# Shaping a nanobody against an EthD family reductase

The surface covered by this nanobody, on an EthD family reductase from Bacillaceae, consisted of a helical stretch, the loop following it and neighbouring strand residues. It mixed exposed hydrophobic side chains with charged and polar ones.

Target sequence: MNMATITFCYKTDVPFNEEYYRDKHLAWCNEVLKPLGMQRYEVKKFYQALDGSKPPYQVTTTLYFESSEALQAVLASEASQEGLKDVVNFYEGFPDMFVGEVVYQ

Starting nanobody (116 residues): QVQLQESGGGLVQAGGSLRLSCVASGRTFGDDANVWFRQAPGKERKFVAAIVDDVTKTAESVKGRFTISRDNAKNTVHLQMNSLKPEDTAVYYCHSLSLKILVDYWGKGTQVTVSS

Computed backbone of the complex, before any changes:
Amino acid sequence: MNMATITFCYKTDVPFNEEYYRDKHLAWCNEVLKPLGMQRYEVKKFYQALDGSKPPYQVTTTLYFESSEALQAVLASEASQEGLKDVVNFYEGFPDMFVGEVVYQ
Amino acid sequence: QVQLQESGGGLVQAGGSLRLSCVASGRTFGDDANVWFRQAPGKERKFVAAIVDDVTKTAESVKGRFTISRDNAKNTVHLQMNSLKPEDTAVYYCHSLSLKILVDYWGKGTQVTVSS
């Protein structure tokens, strides 16, 4: 059974409060989502594209769930709604969001 | 079928005010995240303001001049635009994100033109 994922992509040149994100948003998500089947998460910051230009996203965060069923249950939950509501406290807009699965490791 | 319809745009002199409205049909805004974006000619679409529940966020470029609000009884989101400047000239788009099903909806936009 493949791990299910959701990836949140935050666009470059959009104000992003990293301190709030790290210390408040991610801390809350980690505490709340692990009991609901989140196995781990990964945050990447991007500084430039290989040609030296701006990358399309400044930050991406991927959440890894034990199964598609666990991810879907979280997406339907009040916890996920509260998490999405909190985005206005650190980012001007809403991230691009992609549901996926780990097919090769 | 869900549709968002913006209204209230038009031509206004610098320093003036406009109030944009966005009405949804086919669903209620309810607990959606509602956002106004704008797009000037030849430019990328940019965030203007958002409202989720009673929490609002406003782009720094319009802070203090623009105010987003929502009237759930009328299923309407508003953007009050004061002290308008020529650089506010753009097509303004209403956007709604359903937090429950993660589906978003876009209006067709309304033109705002601010003359000097």

Numbering runs sequentially along each chain, without an antibody numbering scheme. All structures and outcomes here are computed predictions, untested at the bench.

At the outset, binder A33, V35 and L97 lay against F94 in the target's loop, while framework residue F47 covered target E92 and G93. On the helical stretch, binder L99 met target L84 and K85, and binder D53 formed a salt bridge with that lysine. Each variant was built on the current lead, initially the starting design, and compared with it. Mutations always refer to the binder.

## 1. A33->I

A33, in CDR1, rested against target F94. The variant scored level with the current lead and was not kept. I33 still met F94 and binder L99 reached target Q81, but binder V35 lost F94. The extra bulk seemed merely to redistribute the packing.

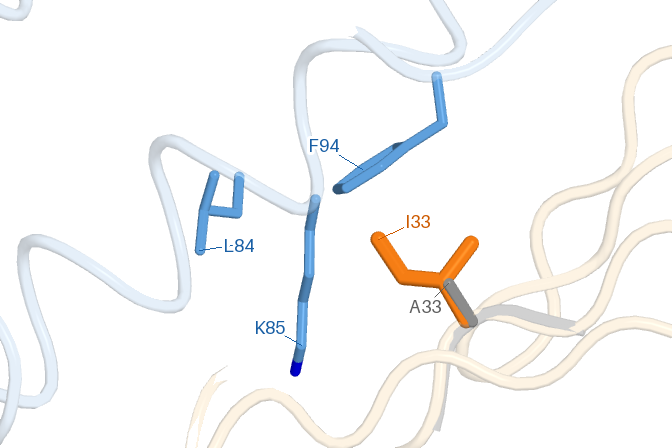
A33->I with target L84, K85 and F94; close-ups show the old side chain in gray, the new one in orange and target residues in blue. Each close-up shows one of several predicted models, with close polar atoms joined by dashes; the description keeps to bonds found in a majority of the models.

## 2. T58->N

T58, in CDR2, only grazed target E92. The score hardly moved, and threonine stayed. Asparagine made the same marginal contact, apparently finding no partner for its amide.

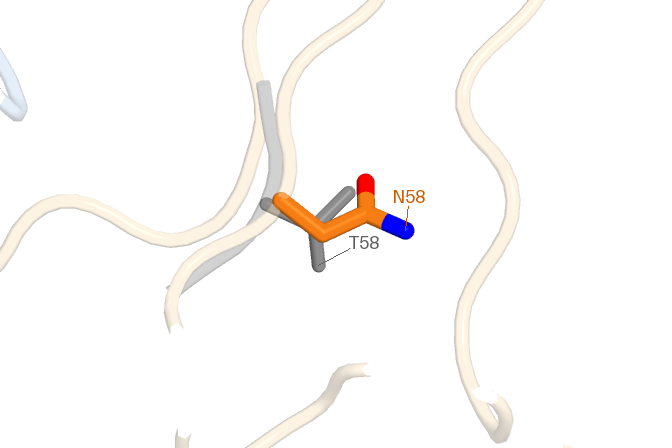
T58->N, with no target residue near enough to draw.

## 3. V55->L + L97->Y + L102->R

V55 in CDR2 brushed target V88 and N89. In CDR3, L97 lay against target F94, and L102 skimmed target L75 and L84. Together the mutations scored on a par with the current lead and were dropped.

L55 settled against V88, and R102 hydrogen-bonded to target S80 and the L75 backbone. However, Y97 gave up F94, and binder F47 lost target G93. Gains and losses may have cancelled.

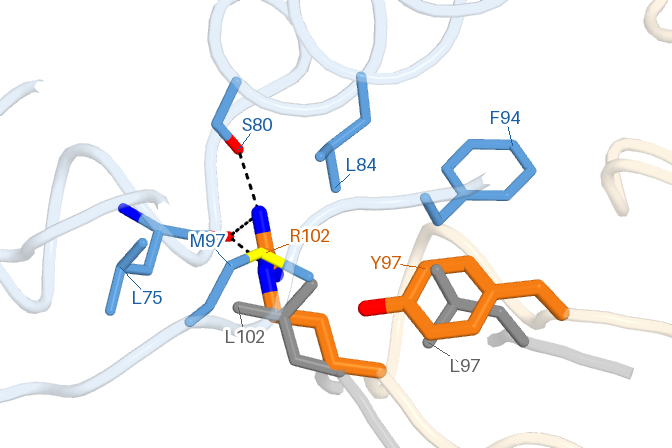
L102->R and L97->Y with target L75, S80, L84, F94 and M97.

## 4. T58->A

This mutation shortened the threonine at the fringe of target E92. The variant tied with the current lead, which remained in place. Alanine had no lasting contact with the target, suggesting that the original touch mattered little.

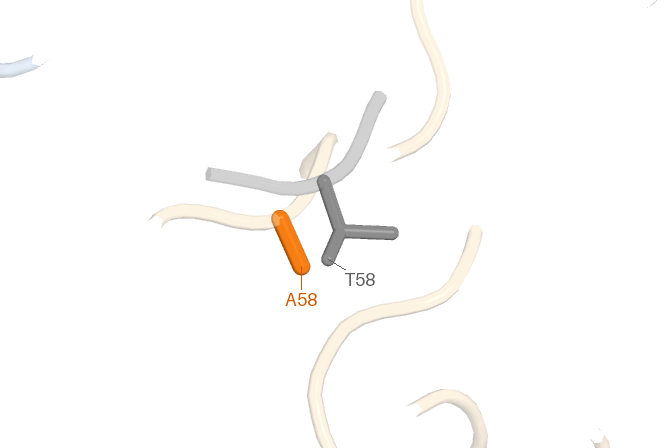
T58->A, with no target residue within drawing range.

## 5. L99->S

L99, in CDR3, pressed against target L84 and K85. The variant scored far below the current lead and was discarded. No reliable binding pose emerged. A small polar serine probably could not replace leucine's hydrophobic contact, with nothing else changed to compensate.

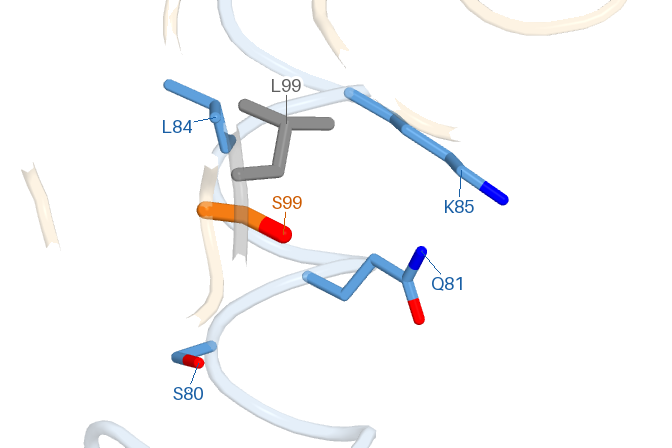
L99->S with target S80, Q81, L84 and K85.

## 6. T58->P + L97->K + L99->S

T58 bordered target E92, L97 contacted target F94, and L99 met target L84 and K85. Despite including the serine, this combination scored about the same as the current lead. It was not adopted.

The binder shifted. S99 made only glancing contacts and P58 stayed peripheral, but K97 lay against both L84 and F94. Binder A50 reached target V88, and binder E60 gained a backbone hydrogen bond to E92, which binder K57 left. Lysine's long aliphatic stem may have replaced the leucine on L84, although its role was not isolated.

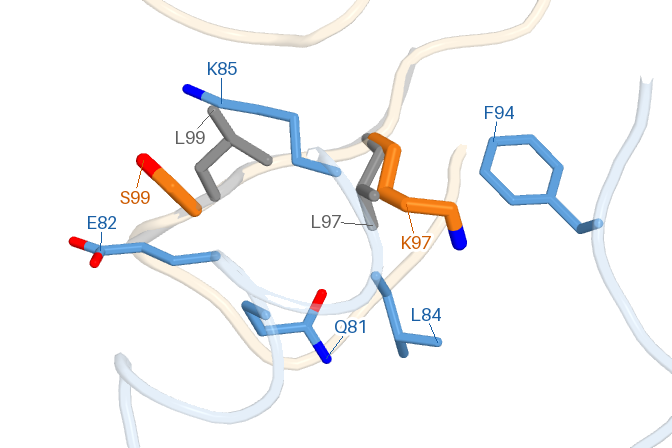
L99->S and L97->K with target Q81, L84, K85 and F94, the old binder overlaid on the new pose.

## 7. T58->I

The threonine near target E92 became a hydrophobic residue of similar shape. The score was essentially unchanged, and the current lead stood. I58 also just brushed E92, so this position appeared too peripheral for its chemistry to count.

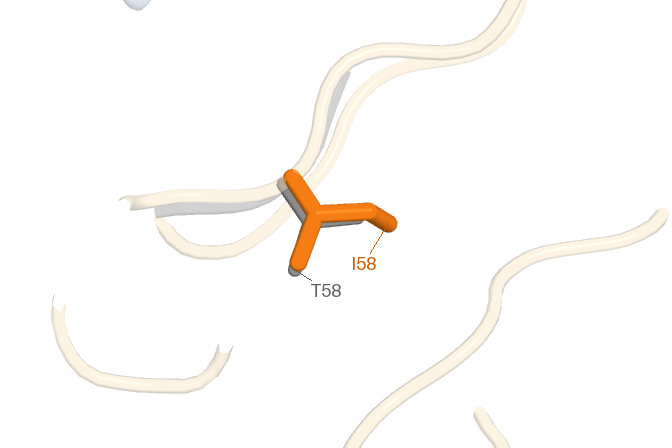
T58->I, with no target residue close enough to appear.

## 8. A33->V + V52->Q + K100->S

A33 contacted target F94, V52 in CDR2 contacted target K85, and K100 in CDR3 lightly touched target L75 and Q81. The result fell far below the current lead and was set aside.

The model found no dependable pose. Since position 33 had tolerated isoleucine, a longer, polar glutamine at 52 was a plausible cause, but the mutations could not be separated.

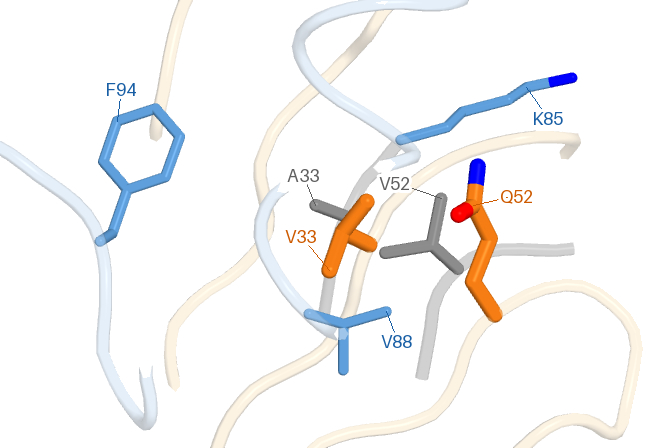
V52->Q and A33->V with target K85, V88 and F94.

## 9. D31->R

D31, in CDR1, had no persistent contact with the target. This variant scored far above the current lead and replaced it.

R31 formed a salt bridge with target E78, lay against target Q81 and made a backbone hydrogen bond to it. The pose shifted: binder D53 now touched and hydrogen-bonded to Q81, and binder D54 paired with target K85, which binder L99 left. Exchanging an acid for a long, basic side chain near E78 probably helped CDR1 and CDR2 settle onto the helical stretch.

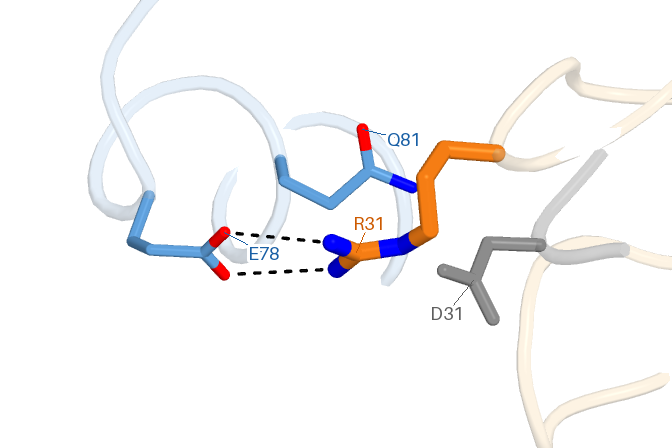
D31->R with target E78 and Q81.

## 10. K57->Q + K100->A + D104->E

K57, in CDR2, now lay against target V88 and E92, and K100 against target A76. D104, in CDR3, had no stable target contact. Scoring above the current lead, the variant took its place with all its mutations.

Q57 kept the lysine's contacts and added a hydrogen bond to the target Y91 backbone. A100 still met A76, and E104 remained unengaged. Binder R31 traded its hydrogen bond with target Q81 for bonds to the target A76 and S77 backbone, binder D53 lost Q81, and binder F47 reached target F94. No single mutation could be credited.

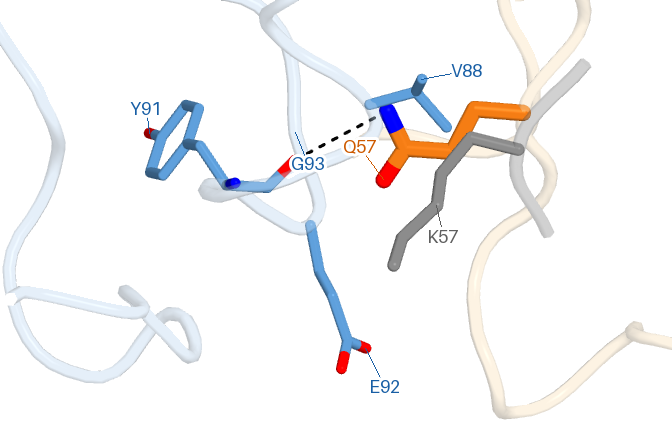
K57->Q with target V88, Y91, E92 and G93.

## 11. R31->H

R31 lay against target Q81 and hydrogen-bonded to the target A76 and S77 backbone. Histidine scored neither clearly above nor below it, so arginine was retained. H31 made a backbone hydrogen bond to Q81, and binder D53 regained that residue. Arginine's reach and full charge thus seemed dispensable here, perhaps because the Q81 bonds compensated.

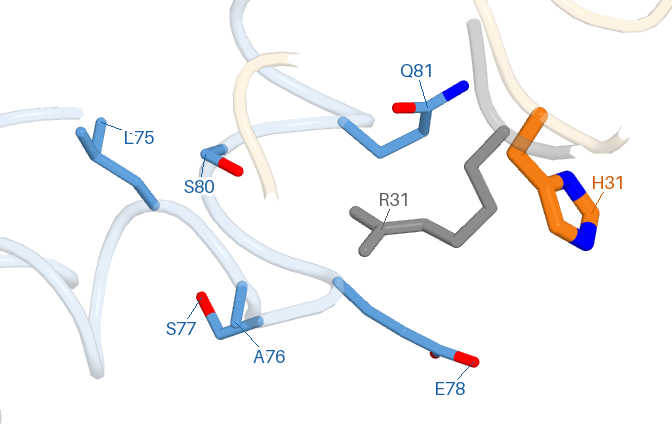
R31->H with target A76, S77, E78 and Q81.

## 12. Q57->V

Q57 contacted target V88 and E92 and hydrogen-bonded to the target Y91 backbone. The variant matched the current lead without displacing it.

Valine preserved the packing but not the hydrogen bond. Binder R31 and D53 bonded to target Q81, and binder K63 paired with E92, while R31 lost its target A76 and S77 bonds and binder L99 lost target L84. The Y91 bond appeared replaceable.

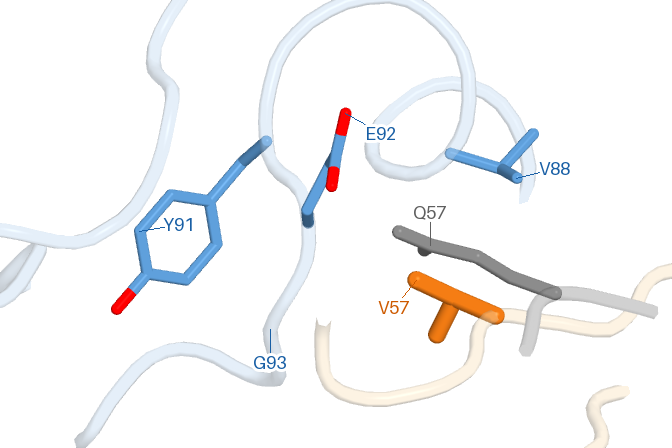
Q57->V with target V88, Y91, E92 and G93.

## 13. R31->T + L97->I + L99->Y

R31 engaged target A76, S77 and Q81. L97 covered target F94 and M97, and L99 sat among target L75, L84 and M97. This set scored far below the current lead and went no further.

T31 only skimmed Q81, and I97 kept just F94. Y99 hydrogen-bonded to Q81 and still touched L84, but left L75 and M97. Lost polar bonds at 31 and a poorly fitting ring at 99 could both have contributed.

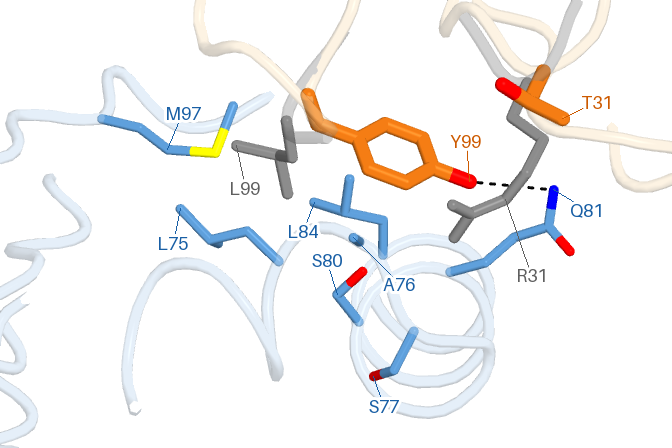
L99->Y and R31->T with target L75, A76, S77, Q81, L84 and M97.

## 14. L97->V

L97 spanned target F94 and M97. Valine scored above leucine, and this variant became the current lead.

V97 kept only F94. Binder R31 exchanged its target A76 and S77 bonds for a backbone hydrogen bond to target Q81, binder D53 regained Q81, and binder V52 left target L84. A smaller side chain may have let the loops seat better, though similar Q81 contacts had appeared earlier without a gain.

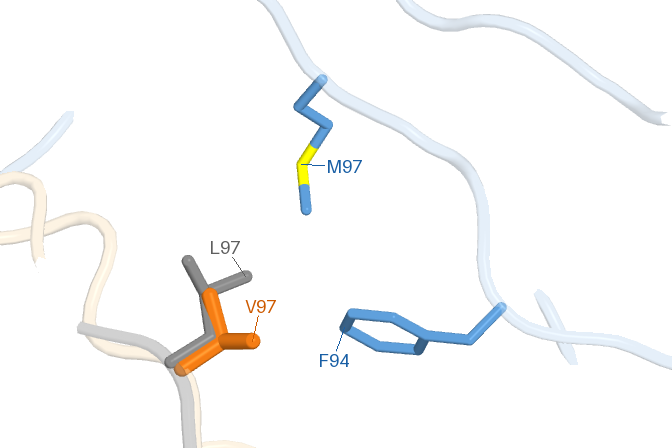
L97->V with target F94 and M97.

## 15. L99->N

L99 occupied the hydrophobic patch formed by target L75, L84 and M97. The score dropped far below the current lead's, and leucine stayed.

N99 made only faint contacts. Binder D53 lost its hydrogen bond to target Q81, and binder A100 lost target A76. Asparagine is close to leucine in size, so its polarity was the likely problem.

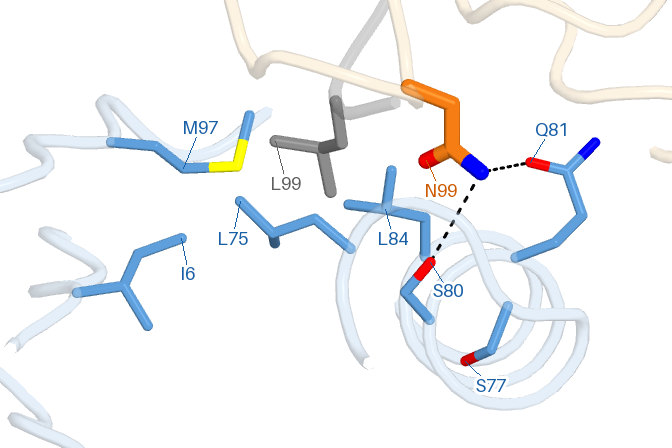
L99->N with target I6, L75, Q81, L84 and M97.

## 16. R31->W + D53->I + V55->I

R31 and D53 formed salt bridges with target E78 and K85, respectively, and both hydrogen-bonded to target Q81. V55 lay against K85 and target V88. The variant landed far below the current lead and was rejected.

No credible pose was predicted. Placing hydrophobic side chains against this charged face probably dismantled the polar network, though individual effects remained unknown.

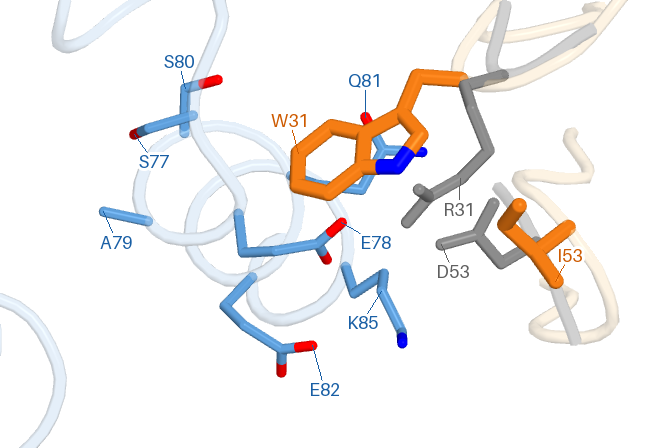
R31->W and D53->I with target E78, Q81 and K85, the variant overlaid on the earlier design's pose.

## 17. L99->V

L99 contacted target L75, L84 and M97. Valine scored roughly level with it and was not carried forward. V99 lost L75 but held the other contacts. Set beside asparagine, this suggested that hydrophobicity mattered more than length.

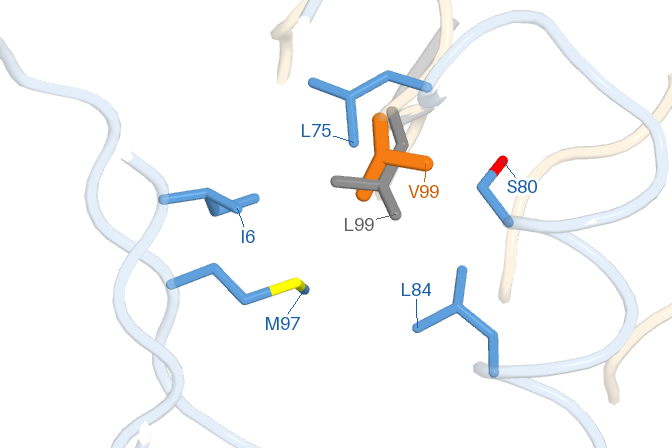
L99->V with target I6, L75, L84 and M97.

## 18. L102->I

L102 rested on target L75 and the target's strand residue V99. The score showed no real change, and the current lead held. Isoleucine kept the same partners, as might be expected of an isomer. A new backbone-to-backbone hydrogen bond between binder A100 and target L75 brought no evident benefit.

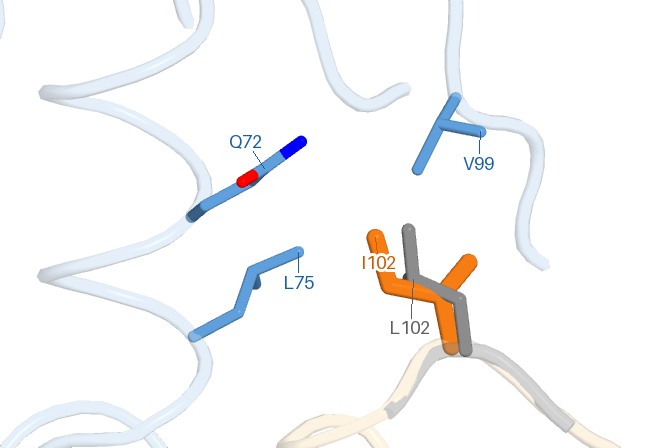
L102->I with target Q72, L75 and V99.

## 19. R31->K + V35->P + A59->G

R31 engaged target E78 and Q81, V35 contacted target F94, and A59 in CDR2 grazed target E92. The combination scored below the current lead and was not retained.

K31 kept the salt bridge and backbone hydrogen bond, but its packing against Q81 vanished, as did binder D53's contacts there. P35 and G59 kept their predecessors' contacts. Binder Q57 bonded to the target G93 backbone, and binder L102 reached target Q72. The looser hold on Q81, or backbone effects of proline and glycine, may explain the decline.

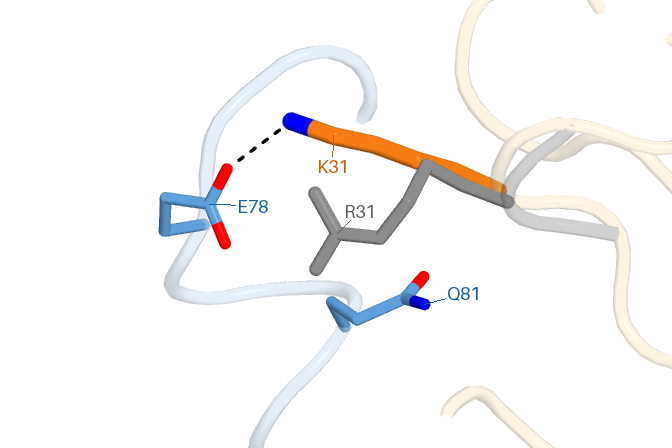
R31->K with target E78 and Q81.

## The resulting design

The best design overall was variant 14, carrying D31->R + K57->Q + L97->V + K100->A + D104->E. It scored far above the starting nanobody, and its interface was predicted with confidence.

Final sequence: QVQLQESGGGLVQAGGSLRLSCVASGRTFGRDANVWFRQAPGKERKFVAAIVDDVTQTAESVKGRFTISRDNAKNTVHLQMNSLKPEDTAVYYCHSVSLAILVEYWGKGTQVTVSS

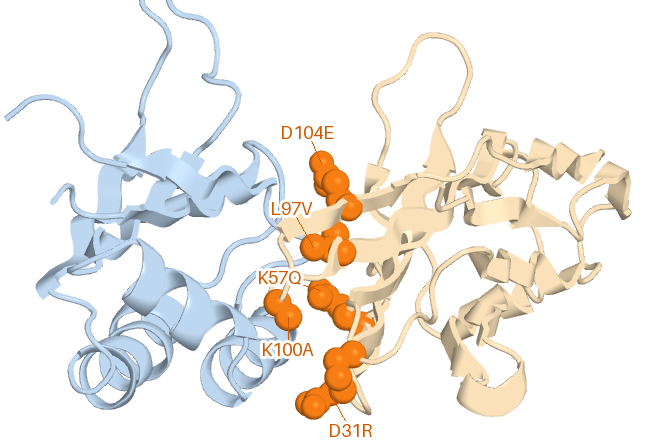
The final complex, with the target in pale blue, the binder in pale orange and side chains differing from the start as orange spheres.

## What this target wants from a binder

On the helical stretch, the predictions favored polar partners for target E78, Q81 and K85. Arginine at binder 31 gave the largest gain, with histidine a comparable substitute, while binder D53 and D54 complemented K85.

They also favored an aliphatic residue, leucine or valine, at binder 99 for the patch around target L75, L84 and M97, with leucine or isoleucine beside it at 102. Target F94 was covered by compact hydrophobic residues at binder 33, 35 and 97, where valine outscored leucine. Binder V52 and V55 lay along target K85, F47 covered target E92 and G93, and either glutamine or valine at 57 suited target V88. Position 58 tolerated every substitution tried.

The predictions argued against aspartate at 31, against a small polar residue at 99 without compensating contacts and, less directly, against hydrophobic replacements for the charged residues at 31 and 53.